# Shaping a nanobody interface on an ACT domain-containing protein

The starting design is a 118-residue nanobody with no reliably predicted way of sitting on its target, an ACT domain-containing protein from the Telluria group. All structures and binding effects here come from computation, not measurement.

Target: MPIPAPPRYSGSMELHEKIFRLRVERDVATATMETVLAVLRRGGLGLHSLSMAPGRHGVDVHVRVQADAPEPLLLCRLRLCNIIGVLKIRELPSAPDRRT

Starting nanobody: QVQLVESGGGLVQAGGSLRLSCAASGSTFPFFLMGWYRQAPGKQRDFLAVIDINGNTEYADSVKGRFTISRDNAKNTAYLQMNSLKVEDTAVYYCAAAYPGETTLRYWGQGTQVTVSS

Predicted starting complex, target first:
């Protein structure tokens, strides 16, 4: 019988990373962010950093996530863009992290 | 309950094409995500492609340009068009799916064999 979930690529020496910029609806921002974090947790993604700042038409959120394979990050983007309360999502270039 | 059934596998010569289908039964709502994976004997399962309910797609680099995922939401069915097949594409192909709110691909088919001969 096939394995019910895709394997985690835990043996990889390669770290994959994506930065997503979300625009989140202000009036439901807390509930929306709970869902965002649940997506990350249930997807087995490493949360490197999360920042939020008020914007003119919502809350601007930057989330940097890591995985040891590319598949979880691809699924993550599609899951995030379909969250009610996420008004817009954009993937940013994976530049070297200046904070580390 | 909810079951996914793959079809369209078989034997094909290198350079040929096949179209796989994944039909859902026992489902009253369209899946949020549907995807395709494959596994060759003795190897890890490989991600191939995924499509969301709105038609947004992602592909593994290894099949980009040769494989195309699509879906028919009214039939709750996904398709994988595989062109320019190579012997290395020989594997069991699995369909997987998730509903809204599910963060993993929870539903899996039993697989269909694709064999590419030279």
């Amino acid at each position: 019988m096939p394995i019910p979930a895709p394997p985690r690529y835990s043996g990889s020496m390669e770290l994959h990373e994506k930065i997503f910029r979300l625009r989140v609806e202000r009036d439901v921002a807390t509930a929306t962010m709970e869902t965002v974090l649940a997506v990350l947790r249930r997807g087995g993604l490493g949360l490197h950093s999360l920042s939020m700042a008020p914007g003119r038409h919502g809350v601007d959120v930057h989330v940097r996530v890591q995985a040891d394979a590319p598949e979880p990050l691809l699924l993550c983007r599609l899951r995030l863009c379909n969250i009610i309360g996420v008004l817009k999502i954009r993937e940013l270039p994976s530049a070297p992290d200046r904070r580390t | 309950q909810v079951q996914l059934v793959e079809s369209g596998g078989g034997l094909v010569q290198a350079g040929g094409s096949l179209r796989l289908s994944c039909a859902a039964s026992g489902s009253t709502f369209p899946f949020f995500l549907m995807g395709w994976y494959r596994q060759a004997p003795g190897k890890q399962r490989d991600f191939l492609a995924v499509i969301d309910i709105n038609g947004n797609t992602e592909y593994a680099d290894s099949v980009k340009g040769r494989f195309t995922i699509s879906r028919d939401n009214a039939k709750n069915t996904a398709y994988l068009q595989m062109n320019s097949l190579k012997v290395e594409d020989t594997a069991v192909y699995y369909c997987a799916a998730a509903y809204p709110g599910e963060t993993t691909l929870r539903y899996w088919g039993q697989g269909t064999q694709v064999t590419v001969s030279s």

Numbering runs sequentially along each chain, without an antibody scheme. Each step mutates the parent sequence, meaning the best nanobody so far.

## CDR3 and CDR1

Step 1 is G101→D in CDR3, and the predicted association is favored over the start. The nanobody now has a defined pose, with D101 just grazing target R42. So light a contact explains little, though replacing a flexible glycine may steady the loop. D101 is carried forward.

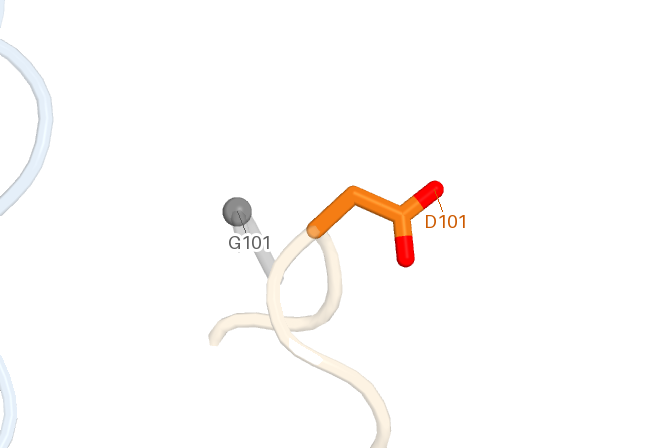
G101→D, with the old residue gray and the new one orange; target residues are blue in the close-ups, but none is near enough to appear here. Only one of the repeated predictions is pictured each time, with dashes for its possible hydrogen bonds; the discussion ignores those that don't recur across predictions.

Step 2, L33→N in CDR1, greatly weakens predicted binding. L33 rests against target L78, and with asparagine no reliable pose emerges. An amide of similar size is presumably a poor partner for that hydrocarbon side chain.

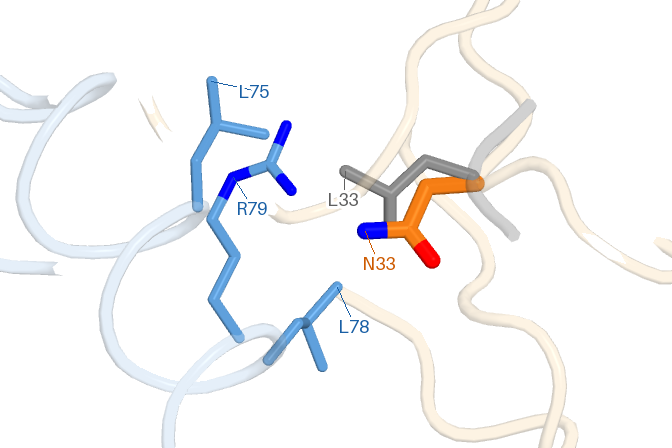
L33→N overlaid on the parent pose, beside target L75, L78 and R79.

Step 3 puts L33→P in the same spot, and the modelled interface is much worse than the parent's. Again the pose becomes uncertain. Proline is nonpolar but short and constrains the backbone, so the two results suggest that reaching target L78 takes both leucine's length and its hydrophobicity.

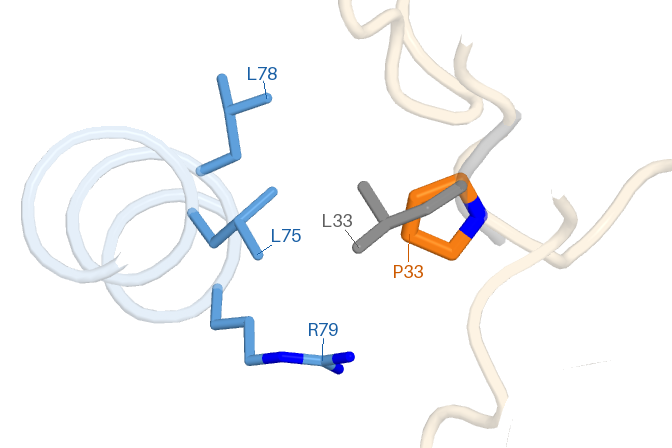
L33→P overlaid on the parent pose, near target L75, L78 and R79.

## CDR2 and the CDR3 loop

Step 4, Y59→D/E102→R, is predicted to bind far less strongly. In the parent, Y59 brushes target L74 and E102 makes a backbone hydrogen bond with target R79; the variant has no dependable placement. An arginine could be repelled by target R42 and R79, but the two mutations cannot be separated.

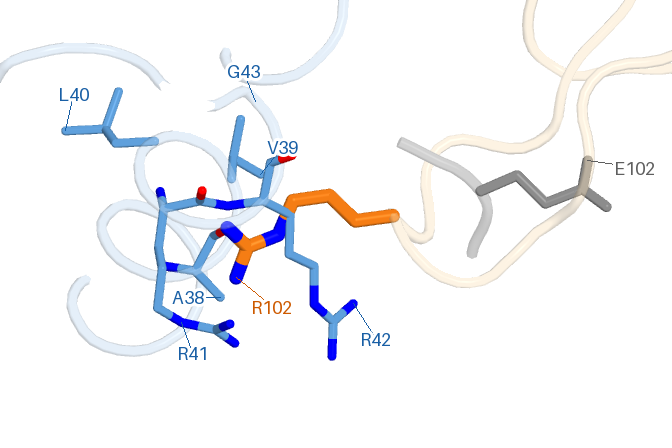
E102→R overlaid on the parent pose, with target A38 through G43.

In step 5, D52→G in CDR2, the computed interaction is sharply weakened. D52 hydrogen-bonds to target N82, and glycine leaves the nanobody without a settled pose. Losing that polar side chain, loosening CDR2, or both could be responsible.

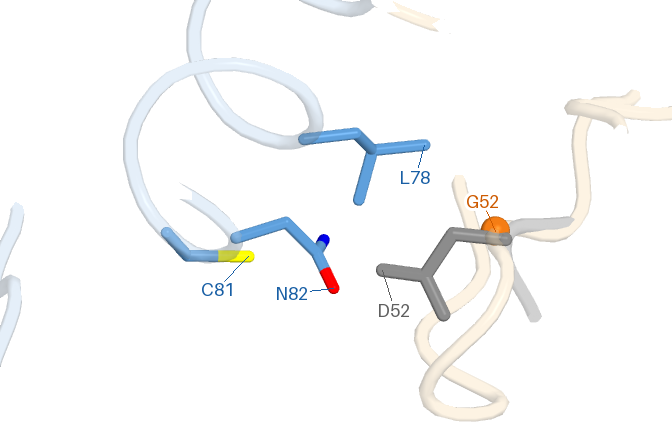
D52→G overlaid on the parent pose, near target L78, C81 and N82.

Under step 6, T103→A, predicted binding is about unchanged. Both residues lie against target R42, and alanine adds a backbone hydrogen bond to target R79. The threonine hydroxyl seems dispensable, but with no clear gain the parent sequence stays.

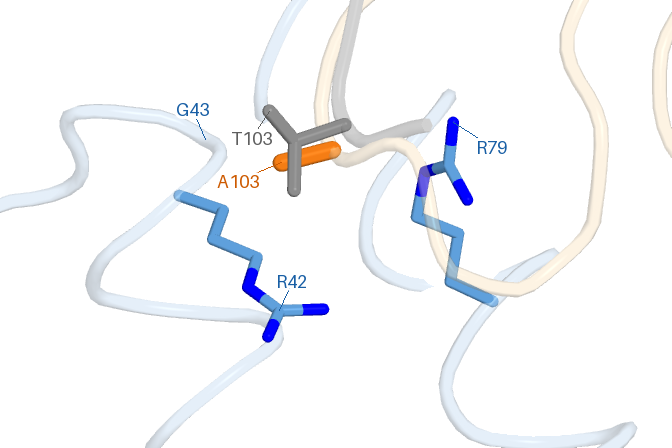
T103→A with target R42, G43 and R79.

For step 7, T57→F/T103→P, the modelled association is favored over the parent. T57 has no consistent contact, whereas F57 makes a backbone hydrogen bond with target R77. P103 keeps the packing against target R42 and may stiffen CDR3. Neither can take the credit alone, and both are carried forward.

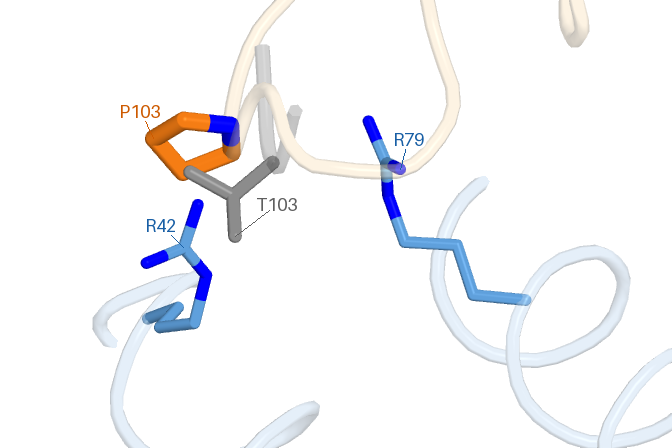
T103→P with target R42 and R79.

Step 8, D52→L, greatly weakens predicted binding. Leucine restores the bulk that glycine lacks, but its side chain cannot hydrogen-bond to target N82, and no reliable pose results. Filling the space is apparently not enough.

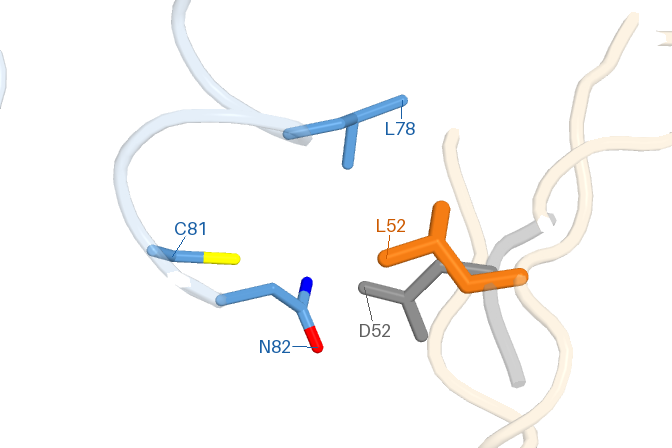
D52→L beside target L78, C81 and N82.

## Positions 32, 99 and 52

Step 9 is F32→G in CDR1, and the predicted interface is much better than the parent's. F32 packs against target R79 and N82, while G32 only skims N82, and the nanobody shifts. Binder L33 picks up R79 and N82, and framework F47 meets target L75. In exchange, binder Y37 gives up its hydrogen bond and packing with target E71, and binder V50 leaves target L78.

A plausible reading is that the ring obstructs a better fit, so a residue can touch the target and still be a liability. G32 joins the parent sequence.

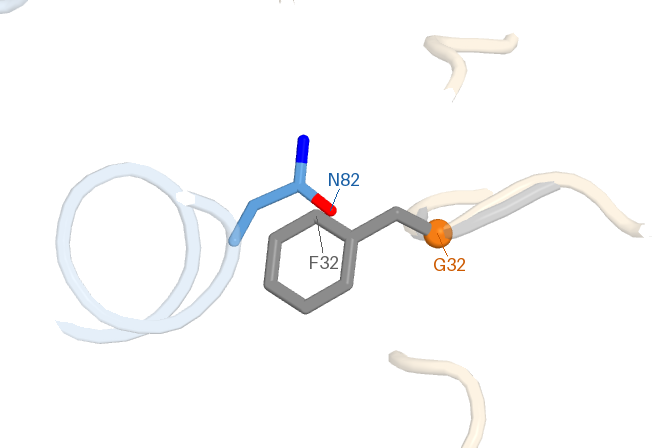
F32→G near target N82, with the old nanobody overlaid on the new pose.

Step 10, Y99→K in CDR3, is expected to bind far less strongly. Y99 makes a backbone hydrogen bond with target N82, but K99 holds no lasting contact. Binder P100 also loses target I84, although binder E58 gains packing on target L74. Lysine has the same backbone atoms, so the tyrosine side chain probably helps position the loop.

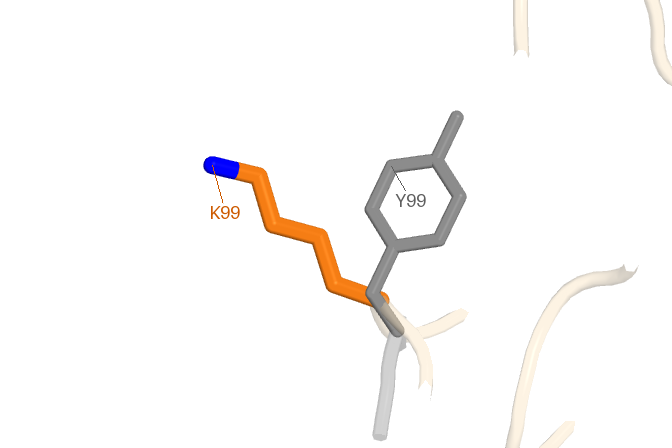
Y99→K, with the old nanobody overlaid on the new pose and no target residue close enough to draw.

In step 11, D52→V, the computed interaction is much weaker, and the pose becomes uncertain. In the current parent D52 only grazes target L78, so its contacts do not explain the loss. The earlier bond to N82 cannot be the whole story; aspartate may also support the shape of CDR2.

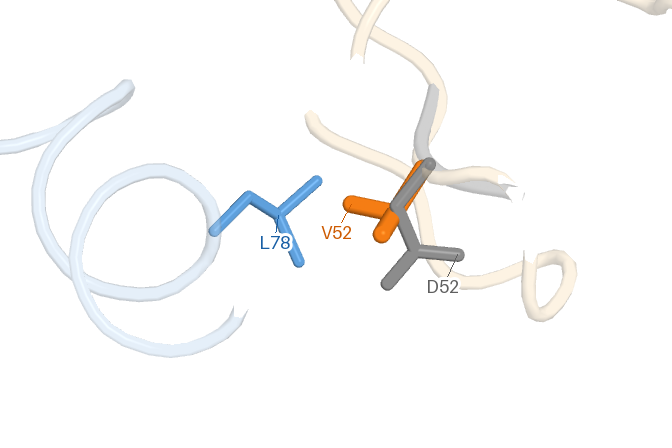
D52→V overlaid on the parent pose, next to target L78.

## CDR2, CDR3 and the surface around target N82

Under step 12, F57→R/P100→M, predicted binding is strongly disfavored. F57, by now only brushing target L78, gives way to an arginine with no persistent contact. P100 packs on target I84, whereas M100 lies against N82. The pose moves, and three binder contacts go: L33 with N82, F47 with L75, and the Y99 backbone bond to N82. Losing proline's rigidity could contribute, but neither mutation is tested alone.

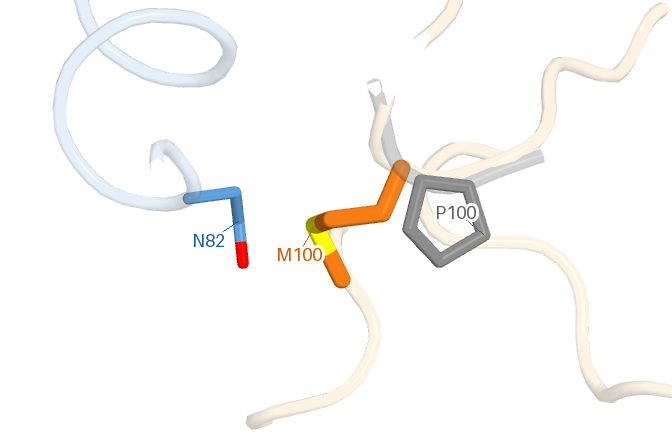
P100→M near target N82, with the old nanobody overlaid on the new pose.

For step 13, G32→P/E58→G, the modelled association falls far below the parent's. Position 32 loses its light touch on target N82, and position 58 trades packing on target L78 for glancing contacts with L74 and R77. As the nanobody shifts, its V50 regains L78, D52 bonds to N82 and the F57 backbone bonds to R77. The same three contacts vanish as in step 12. This resembles the arrangement before F32→G, though either mutation could cause it.

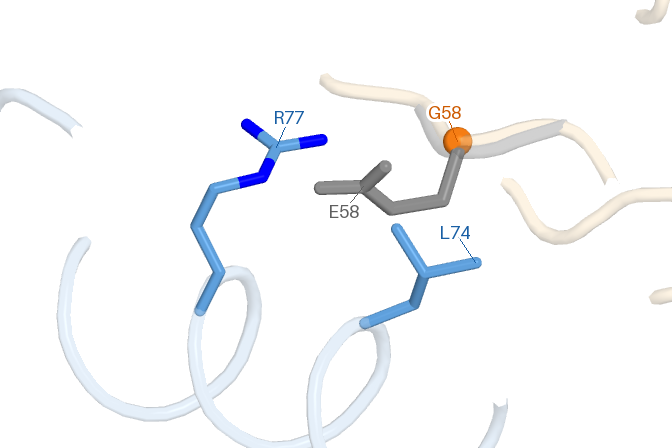
E58→G near target L74 and R77, with the old nanobody overlaid on the new pose.

Step 14, P103→Q, greatly weakens predicted binding. P103 now nestles against target A38 and V39 and makes a backbone hydrogen bond with target R79. Glutamine yields no trustworthy pose. Since threonine and alanine are tolerated in an earlier parent, the likely trouble is a longer polar side chain at a small nonpolar patch.

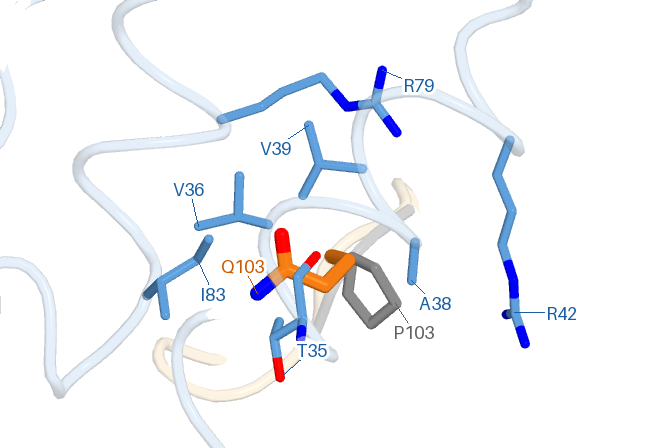
P103→Q overlaid on the parent pose, among target T35, V36, A38, V39, R42, R79 and I83.

Step 15, D52→I/D101→E, gives a much poorer predicted interface, with no settled pose. In the parent, D52 grazes target L78, while D101 bonds backbone to backbone with target N82, hydrogen-bonds to the I84 backbone and packs against I84. Glutamate's extra carbon could upset that geometry. However, every other replacement of D52 is costly too, so D101→E cannot be judged separately.

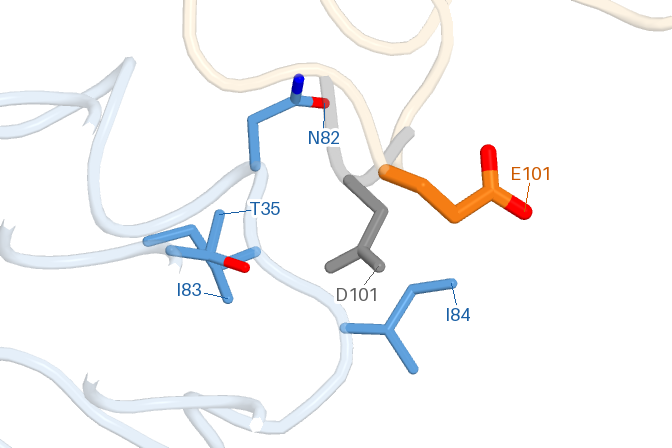
D101→E overlaid on the parent pose, near target T35, N82, I83 and I84.

Step 16, Y99→G, is predicted to bind far less strongly. The backbone bond to target N82 gives way to a faint contact with R79, and the pose moves. Binder L33, F47 and P100 lose N82, L75 and I84 respectively. New contacts, from binder V50 to L78 and from D52 and N54 to N82, do not compensate. As with lysine, this suggests that tyrosine holds CDR3 in place.

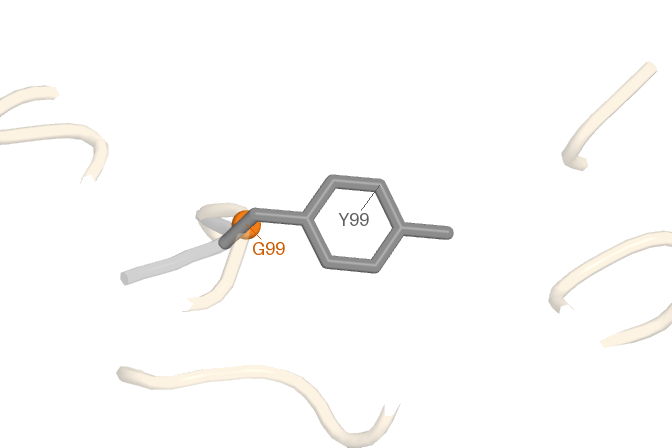
Y99→G, with the old nanobody overlaid on the new pose and no target residue close enough to draw.

## The whole interface

The best design is the one from step 9, carrying F32→G/T57→F/G101→D/T103→P. It has a confidently modelled interface and is predicted to bind far better than the start.

Final nanobody: QVQLVESGGGLVQAGGSLRLSCAASGSTFPFGLMGWYRQAPGKQRDFLAVIDINGNFEYADSVKGRFTISRDNAKNTAYLQMNSLKVEDTAVYYCAAAYPDEPTLRYWGQGTQVTVSS

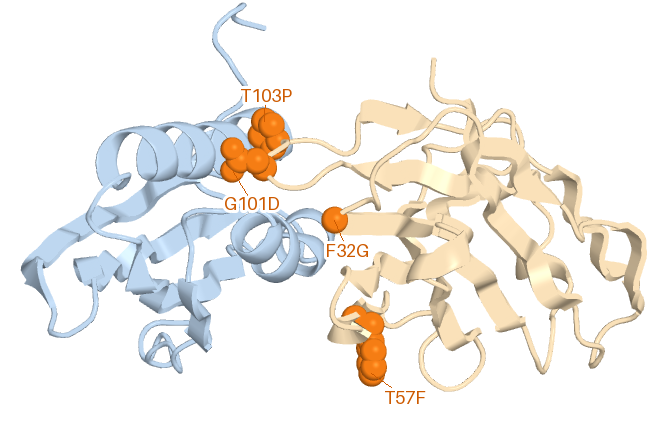
The final complex, with the target pale blue, the nanobody pale orange and the mutated residues shown as orange spheres.

The predictions favor hydrophobic cover for the target's helical leucines: binder L33 on L78, reaching also to R79 and N82, F47 on L74 and L75, and V50 on L75. Binder E58 adds packing on L78.

They also favor a well-positioned CDR3. Binder Y99, D101 and E102 make backbone hydrogen bonds with target N82, while P100 and D101 meet the loop residue I84. Position 103 suits a compact residue, here proline against target A38 and V39, with binder T104 resting on R42.

For the best predicted binding, keep leucine at 33, aspartate at 52 and 101, tyrosine at 99 and glycine at 32. Avoid phenylalanine at 32, asparagine or proline at 33, glycine or aliphatic residues at 52, lysine or glycine at 99, and glutamine at 103.